# Reading a Nanobody Interface with Glycine–tRNA Ligase

The target, a bacterial glycine–tRNA ligase or one domain of it: MAFLIDAYYEEEVKGEKRAVLKFHPRLAPIKAAIFPLVNKDGMPEIAKNIEADLRKSLKVFYDDKGAVGRRYRRQDEAGTPYCITVDTQTIEDKTVTVRERDTMEQERIAIDRLTGYLLNKLHNV

The starting binder, a nanobody (VHH) of 115 residues: QLQLVESGGGLVQAGGSMRLSCAASRNVGNFEMGWHRQAPGKQRELVAKIFVKTIDYADSVKGRFTISRDNTKNTVYLQMNSLKVEDTAVYYCAALDLYTDPEYWGQGTQVTVSS

The site on the target includes a loop carrying Leu37, Val38, Lys40 and Asp41, a stretch running into a helix from Ala67 to Tyr72, and a patch around Asp87 and Thr88. The nanobody reaches it with all three binding loops, CDR1, CDR2 and CDR3. Residues are numbered sequentially along each chain, not by an antibody scheme.

Every structure and every shift in binding described here is a computational prediction, not an observation. Each trial makes a change to the reference, meaning the best design so far.

## 1. Pro102Lys

Q: The binder's Pro102, in CDR3, has no lasting contact with the target. Does changing it to lysine matter?

A: The change is predicted to be helpful, and Lys102 enters the reference. Lysine has no steady partner either, so contacts do not explain the gain. Removing proline's backbone constraint may let the loop settle differently.

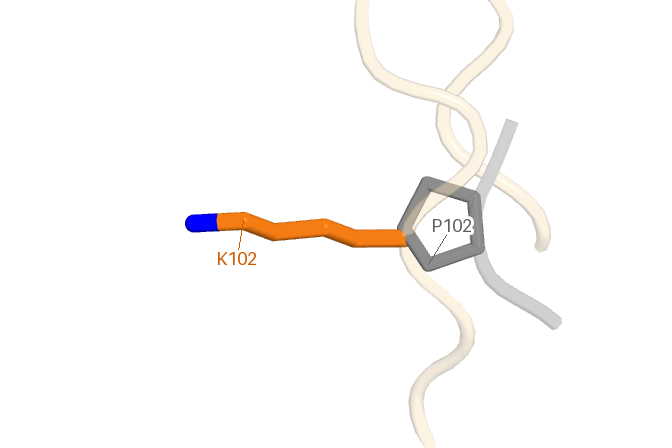
Pro102Lys, with the old side chain gray and the new one orange; target residues, blue in these close-ups, are too distant to appear here. Only one of the repeated predictions is pictured each time, with dashes for its possible hydrogen bonds; the discussion ignores those that don't recur across predictions.

## 2. Leu98Gly

Q: Leu98, also in CDR3, rests against the target's Leu37. What happens when glycine takes its place?

A: Predicted binding is far weaker, and the reference keeps leucine. The variant cannot be placed reliably on the target, so there are no new contacts to read. Glycine plausibly both removes hydrophobic packing and loosens the loop.

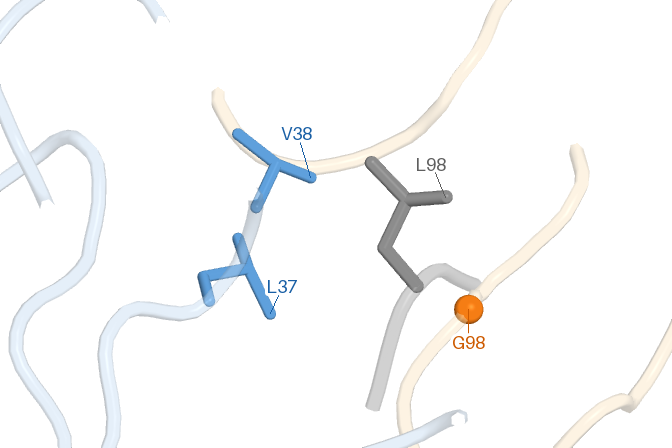
Leu98Gly, overlaid on the earlier design's pose, beside target Leu37 and Val38.

## 3. Phe31Tyr

Q: Phe31 in CDR1 does not consistently touch the target. What does adding a hydroxyl to its ring do?

A: It is predicted to be harmless, with no gain, so Phe31 stays. Tyrosine makes no steady contact either, which probably leaves the hydroxyl nothing to contribute.

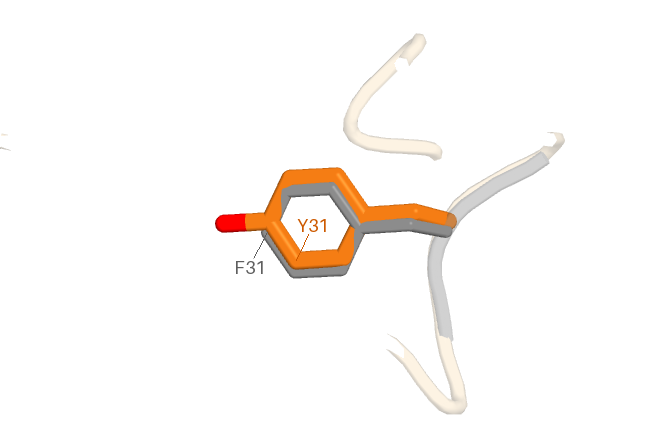
Phe31Tyr, with no target residue near enough to draw.

## 4. Phe51Gln

Q: Phe51 in CDR2 lies against the target's Val38, Met43 and Thr88. How does polar glutamine compare?

A: Predicted binding is about the same, and the reference stands. Gln51 keeps the Val38 contact and hydrogen-bonds to target Lys40, while the binder's Val52 now meets Thr88. These gains may offset the lost ring packing.

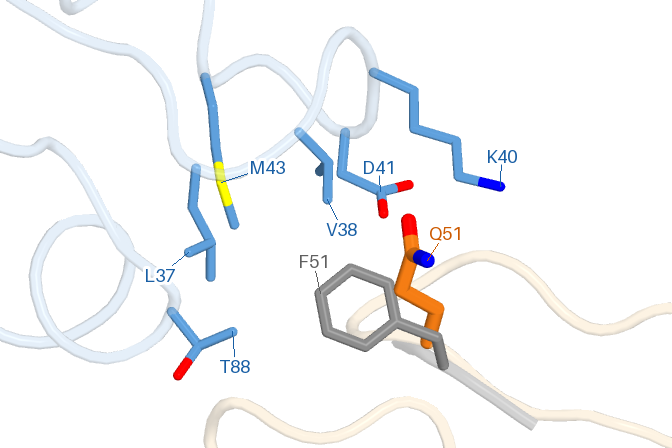
Phe51Gln among target Leu37, Val38, Lys40, Asp41, Met43 and Thr88.

## 5. Phe51Ile

Q: Suppose the same ring, with its contacts to target Val38, Met43 and Thr88, gives way to isoleucine. What then?

A: This variant is predicted to bind more tightly and becomes the reference. Ile51 only grazes the target, but the backbones of its neighbours Val52 and Lys53 gain hydrogen bonds to target Asp41, and Val52 settles against Thr88. A compact, branched side chain seems to let the rest of CDR2 sit better.

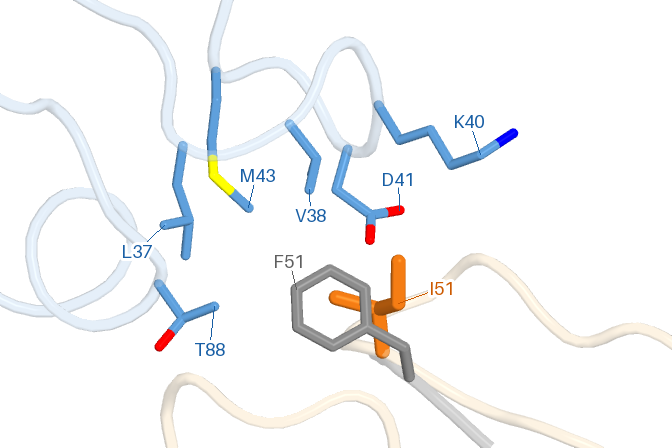
Phe51Ile with target residues including Val38, Lys40, Asp41 and Thr88.

## 6. Lys102Arg

Q: The binder's Lys102 has no regular partner on the target. Does arginine behave differently?

A: The predicted effect is neutral, so lysine remains. Arginine also finds no lasting contact. Their equivalence fits a benefit from either losing proline or adding positive charge, and cannot separate the two.

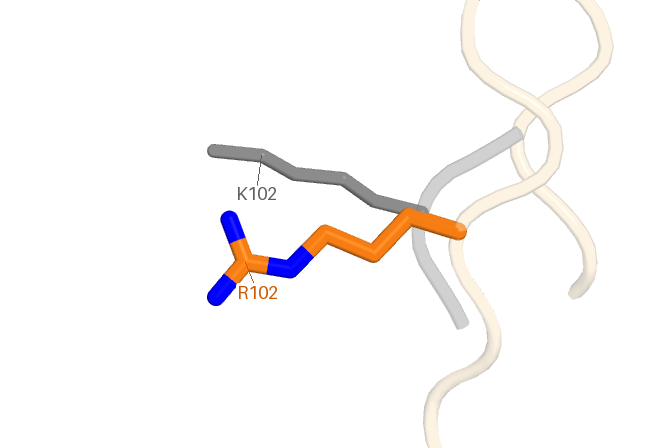
Lys102Arg, with no target residue within drawing distance.

## 7. Gly29Leu

Q: Gly29 in CDR1 hydrogen-bonds through its backbone to target Thr88. What follows from giving it a leucine side chain?

A: The variant matches the reference in silico and is not carried forward. The backbone bond survives, and leucine leans on target Gln89. There appears to be room here, but little reward for covering that polar neighbour.

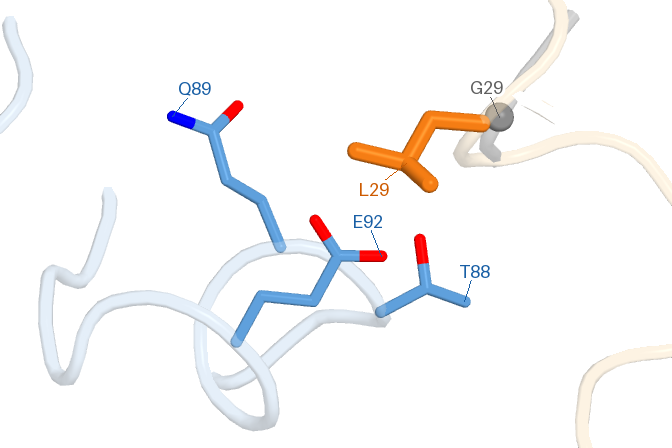
Gly29Leu near target Thr88, Gln89 and Glu92.

## 8. Ile51Trp

Q: Ile51 in CDR2 just brushes the target's Val38, Lys40, Asp41 and Thr88. How does the much larger tryptophan fare?

A: It is predicted to be very harmful, and Ile51 stays. Trp51 presses against target Leu37, Val38, Lys40 and Thr88 and hydrogen-bonds to Asp41. However, the binder's Val52 and Lys53 lose their backbone bonds to Asp41, and Val52 leaves Thr88. The bulky ring probably displaces the loop, costing more than its own contacts repay.

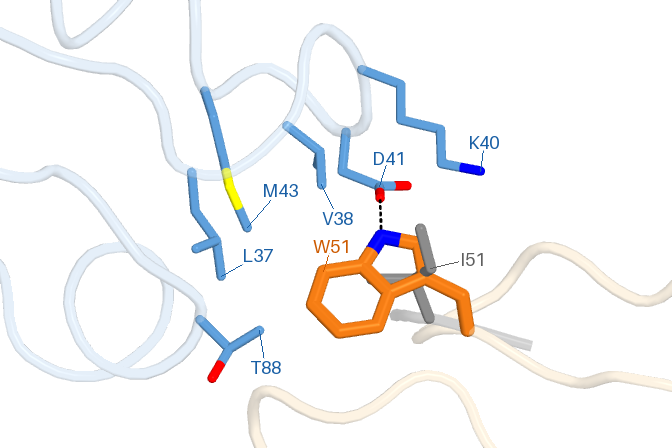
Ile51Trp with target Leu37, Val38, Lys40, Asp41, Met43 and Thr88.

## 9. Asn30Asp

Q: Asn30 in CDR1 sits against target Leu37 and Asp87, and hydrogen-bonds to Asp87 and to both the side chain and backbone of Thr88. What does similarly shaped aspartate do?

A: Predicted binding is weaker, so asparagine is retained. Asp30 keeps the bonds to Thr88 but loses the one to Asp87. The likely problem is that a hydrogen-bond donor has become a negative charge beside another negative charge.

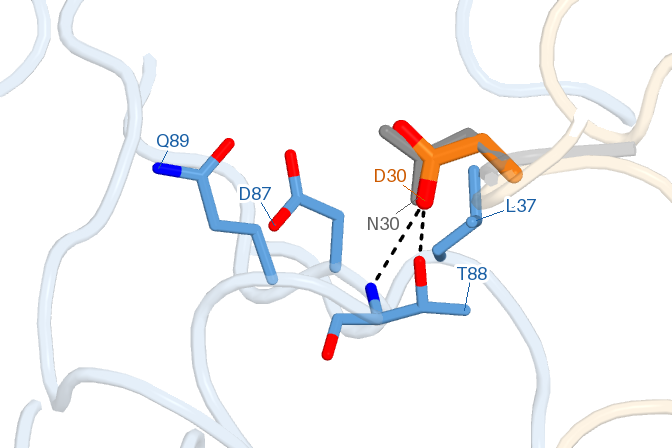
Asn30Asp beside target Leu37, Asp87, Thr88 and Gln89.

## 10. Tyr99Phe

Q: Tyr99 in CDR3 contacts target Leu37, Val68, Thr85 and Asp87, hydrogen-bonds to Asp87, and pairs backbone to backbone with Val68 and Gly69. What happens without its hydroxyl?

A: The loss is predicted to be harmless, though the reference keeps tyrosine. Phe99 gives up the Asp87 bond, preserves the backbone pairing, and lies against target Val68 and Tyr72. This suggests that the ring and backbone matter more than the hydroxyl.

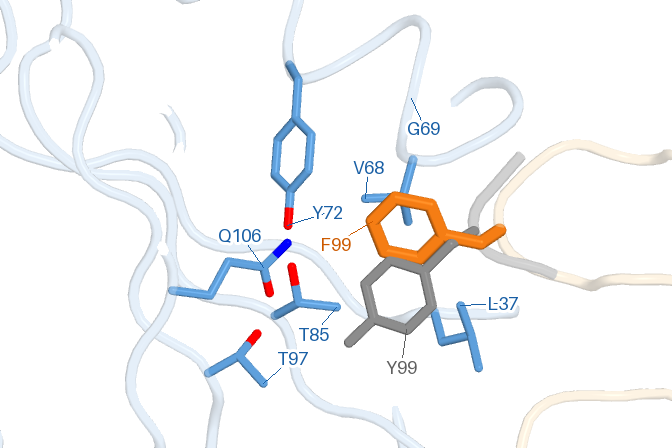
Tyr99Phe with target residues including Leu37, Val68, Gly69, Tyr72 and Thr85.

## 11. Asn30Tyr

Q: Return to the binder's Asn30, hydrogen-bonded to target Asp87 and Thr88. What is the effect of tyrosine there?

A: The predicted effect is negative, and the reference is unchanged. Tyr30 only skims target Leu37 and Thr88, with none of asparagine's hydrogen bonds. The ring is probably too large to fit where the amide does.

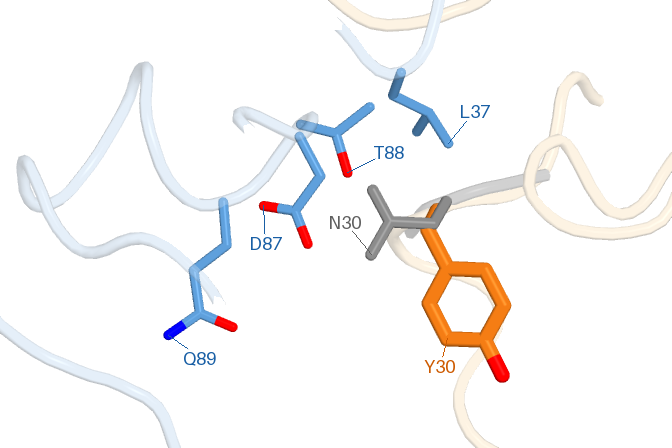
Asn30Tyr near target Leu37, Asp87, Thr88 and Gln89.

## 12. Asp101Val

Q: Asp101 in CDR3 touches target Ala67 and forms a salt bridge with Arg70. How does uncharged valine compare?

A: Predicted binding hardly moves, and Asp101 stays. Valine loses the bridge and has only a glancing contact with Ala67, while the binder's Tyr99 loses its backbone bond to target Val68. The bridge may be worth little, as is common where water competes for the charges.

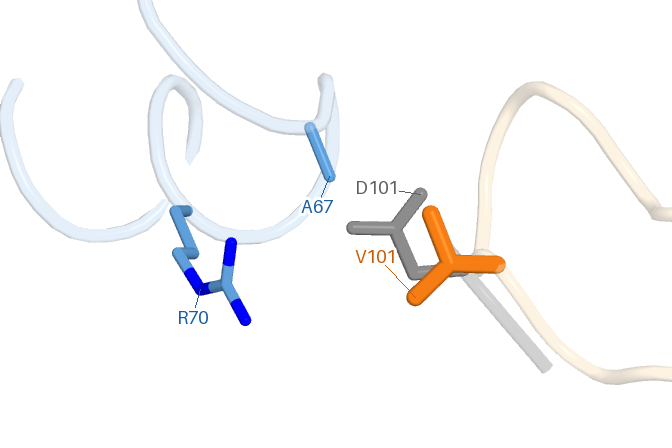
Asp101Val beside target Ala67 and Arg70.

## 13. Leu98Ile

Q: In the current reference, Leu98 of CDR3 covers target Leu37 and Val38. What happens with its isomer, isoleucine?

A: The variant underperforms by a wide margin in silico and is set aside. No dependable bound arrangement emerges, so the cause is uncertain. Isoleucine branches closer to the backbone and may distort the loop, which would mean that hydrophobicity alone is not enough.

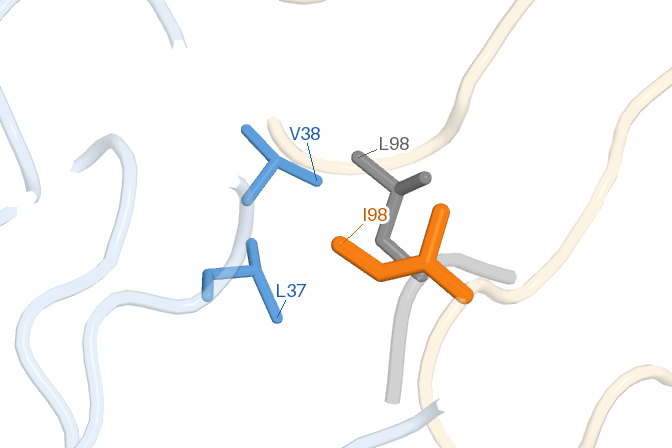
Leu98Ile, overlaid on the earlier design's pose, with target Leu37 and Val38.

## 14. Asn30Thr

Q: The binder's Asn30 touches target Leu37 and bonds to Asp87 and Thr88. How does threonine, also small and polar, perform?

A: It is predicted to bind more weakly, so Asn30 remains. Thr30 touches Asp87 but makes no hydrogen bond to the target. Aspartate, tyrosine and threonine all lose the bond to Asp87, suggesting that asparagine's donor group and reach are what suit this spot.

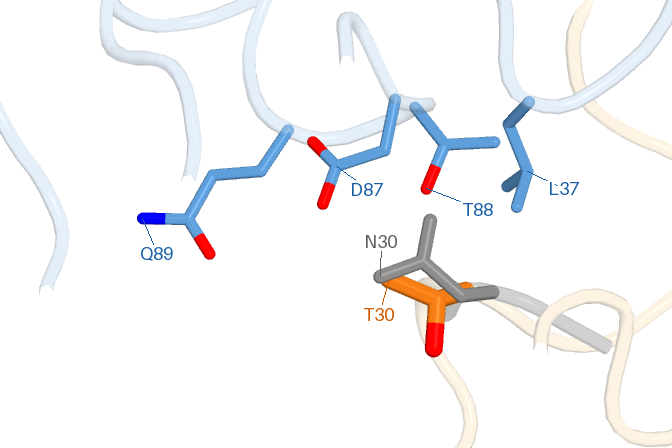
Asn30Thr with target Leu37, Asp87, Thr88 and Gln89.

## 15. Leu98Tyr

Q: Leu98 in CDR3 still lies over target Leu37 and Val38. What does tyrosine do in its place?

A: Predicted binding is stronger, and Tyr98 joins the reference. It keeps both contacts and takes over the backbone bond to target Val68 from its neighbour Tyr99. Tyr99 gains target Tyr72 while giving up Thr85 and its bond to Asp87. In CDR2, Ile51 now meets target Lys40, and Val52 meets target Ile91. Like leucine, tyrosine offers bulk without branching next to the backbone, and its ring may encourage this rearrangement.

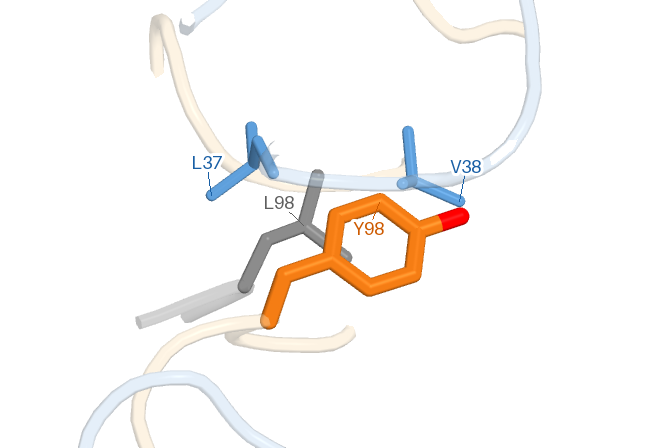
Leu98Tyr beside target Leu37 and Val38.

## 16. Tyr99Arg

Q: The binder's Tyr99 now nestles against target Leu37, Val68 and Tyr72, with a backbone bond to Gly69. What if it becomes arginine?

A: The predicted effect is strongly negative, and tyrosine stays. Arg99 keeps the Gly69 bond and hydrogen-bonds to Tyr72, but the packing disappears, as does the bond from binder Tyr98 to target Val68. Given phenylalanine's earlier result, this hydrophobic patch appears to prefer an aromatic ring to a flexible, charged chain.

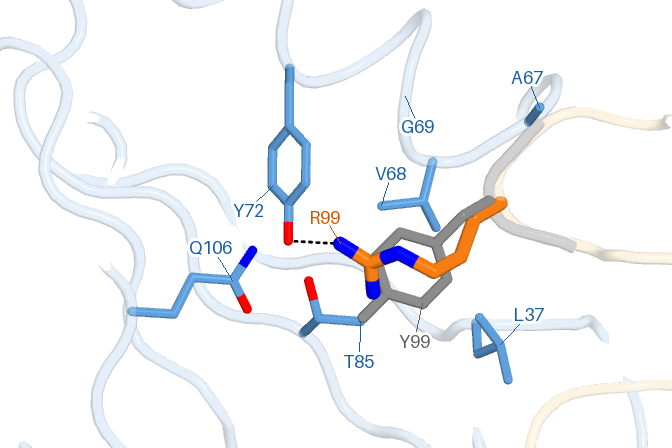
Tyr99Arg with target residues including Leu37, Val68, Gly69 and Tyr72.

## 17. Val52Tyr

Q: Val52 in CDR2 rests on target Thr88 and Ile91, and its backbone bonds to Asp41. How does tyrosine fare here?

A: It is predicted to be harmful, so valine is kept. Tyr52 touches target Asp41, Thr88, Ile91 and Glu92, and hydrogen-bonds to Glu92. Yet binder positions 52, 53 and 54 all lose their backbone bonds to Asp41. As with Trp51, extra bulk seems to pull CDR2 out of alignment.

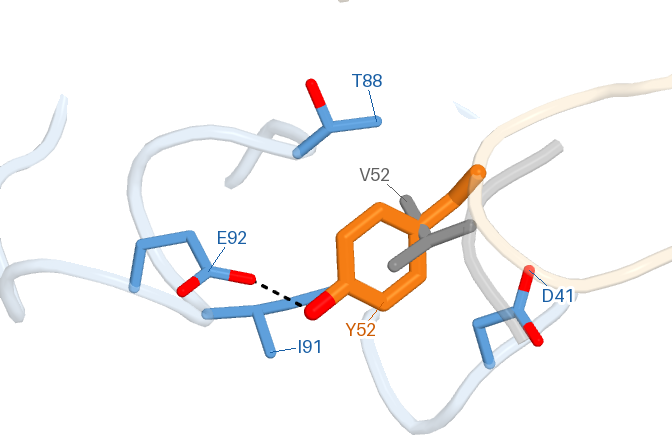
Val52Tyr among target Asp41, Thr88, Ile91 and Glu92.

## The final design and what the target wants

The best design overall is Phe51Ile + Leu98Tyr + Pro102Lys. It is predicted to bind far more tightly than the start, with a confidently modelled interface.

Its sequence: QLQLVESGGGLVQAGGSMRLSCAASRNVGNFEMGWHRQAPGKQRELVAKIIVKTIDYADSVKGRFTISRDNTKNTVYLQMNSLKVEDTAVYYCAALDYYTDKEYWGQGTQVTVSS

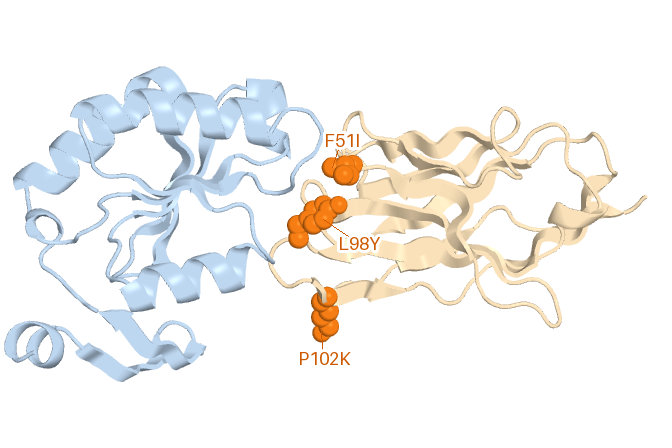
The whole final complex, with the target pale blue, the binder pale orange and the side chains that differ from the start as orange spheres.

In the binder's CDR3, the predictions favor substantial hydrophobic side chains over target Leu37, Val38, Val68 and Tyr72, with backbone pairing to Val68 and Gly69. Position 98 does best with tyrosine, followed by leucine, and poorly with glycine or isoleucine. Position 99 favors an aromatic ring over arginine.

In CDR1, they favor asparagine at 30, a neutral amide that bonds to target Asp87 and Thr88. A negative charge, a large ring or a shorter polar side chain there weakens predicted binding.

In CDR2, they favor compact residues, Ile51 and Val52, which leave the loop's backbone bonded to target Asp41. Tryptophan at 51 and tyrosine at 52 are best avoided, despite their added contacts.

Binder positions 29, 31 and 101 tolerate the changes tried, and 102 favors lysine or arginine over proline without any steady contact. Across the site, the predictions favor side chains that fit while preserving the hydrogen bonds of the loop around them.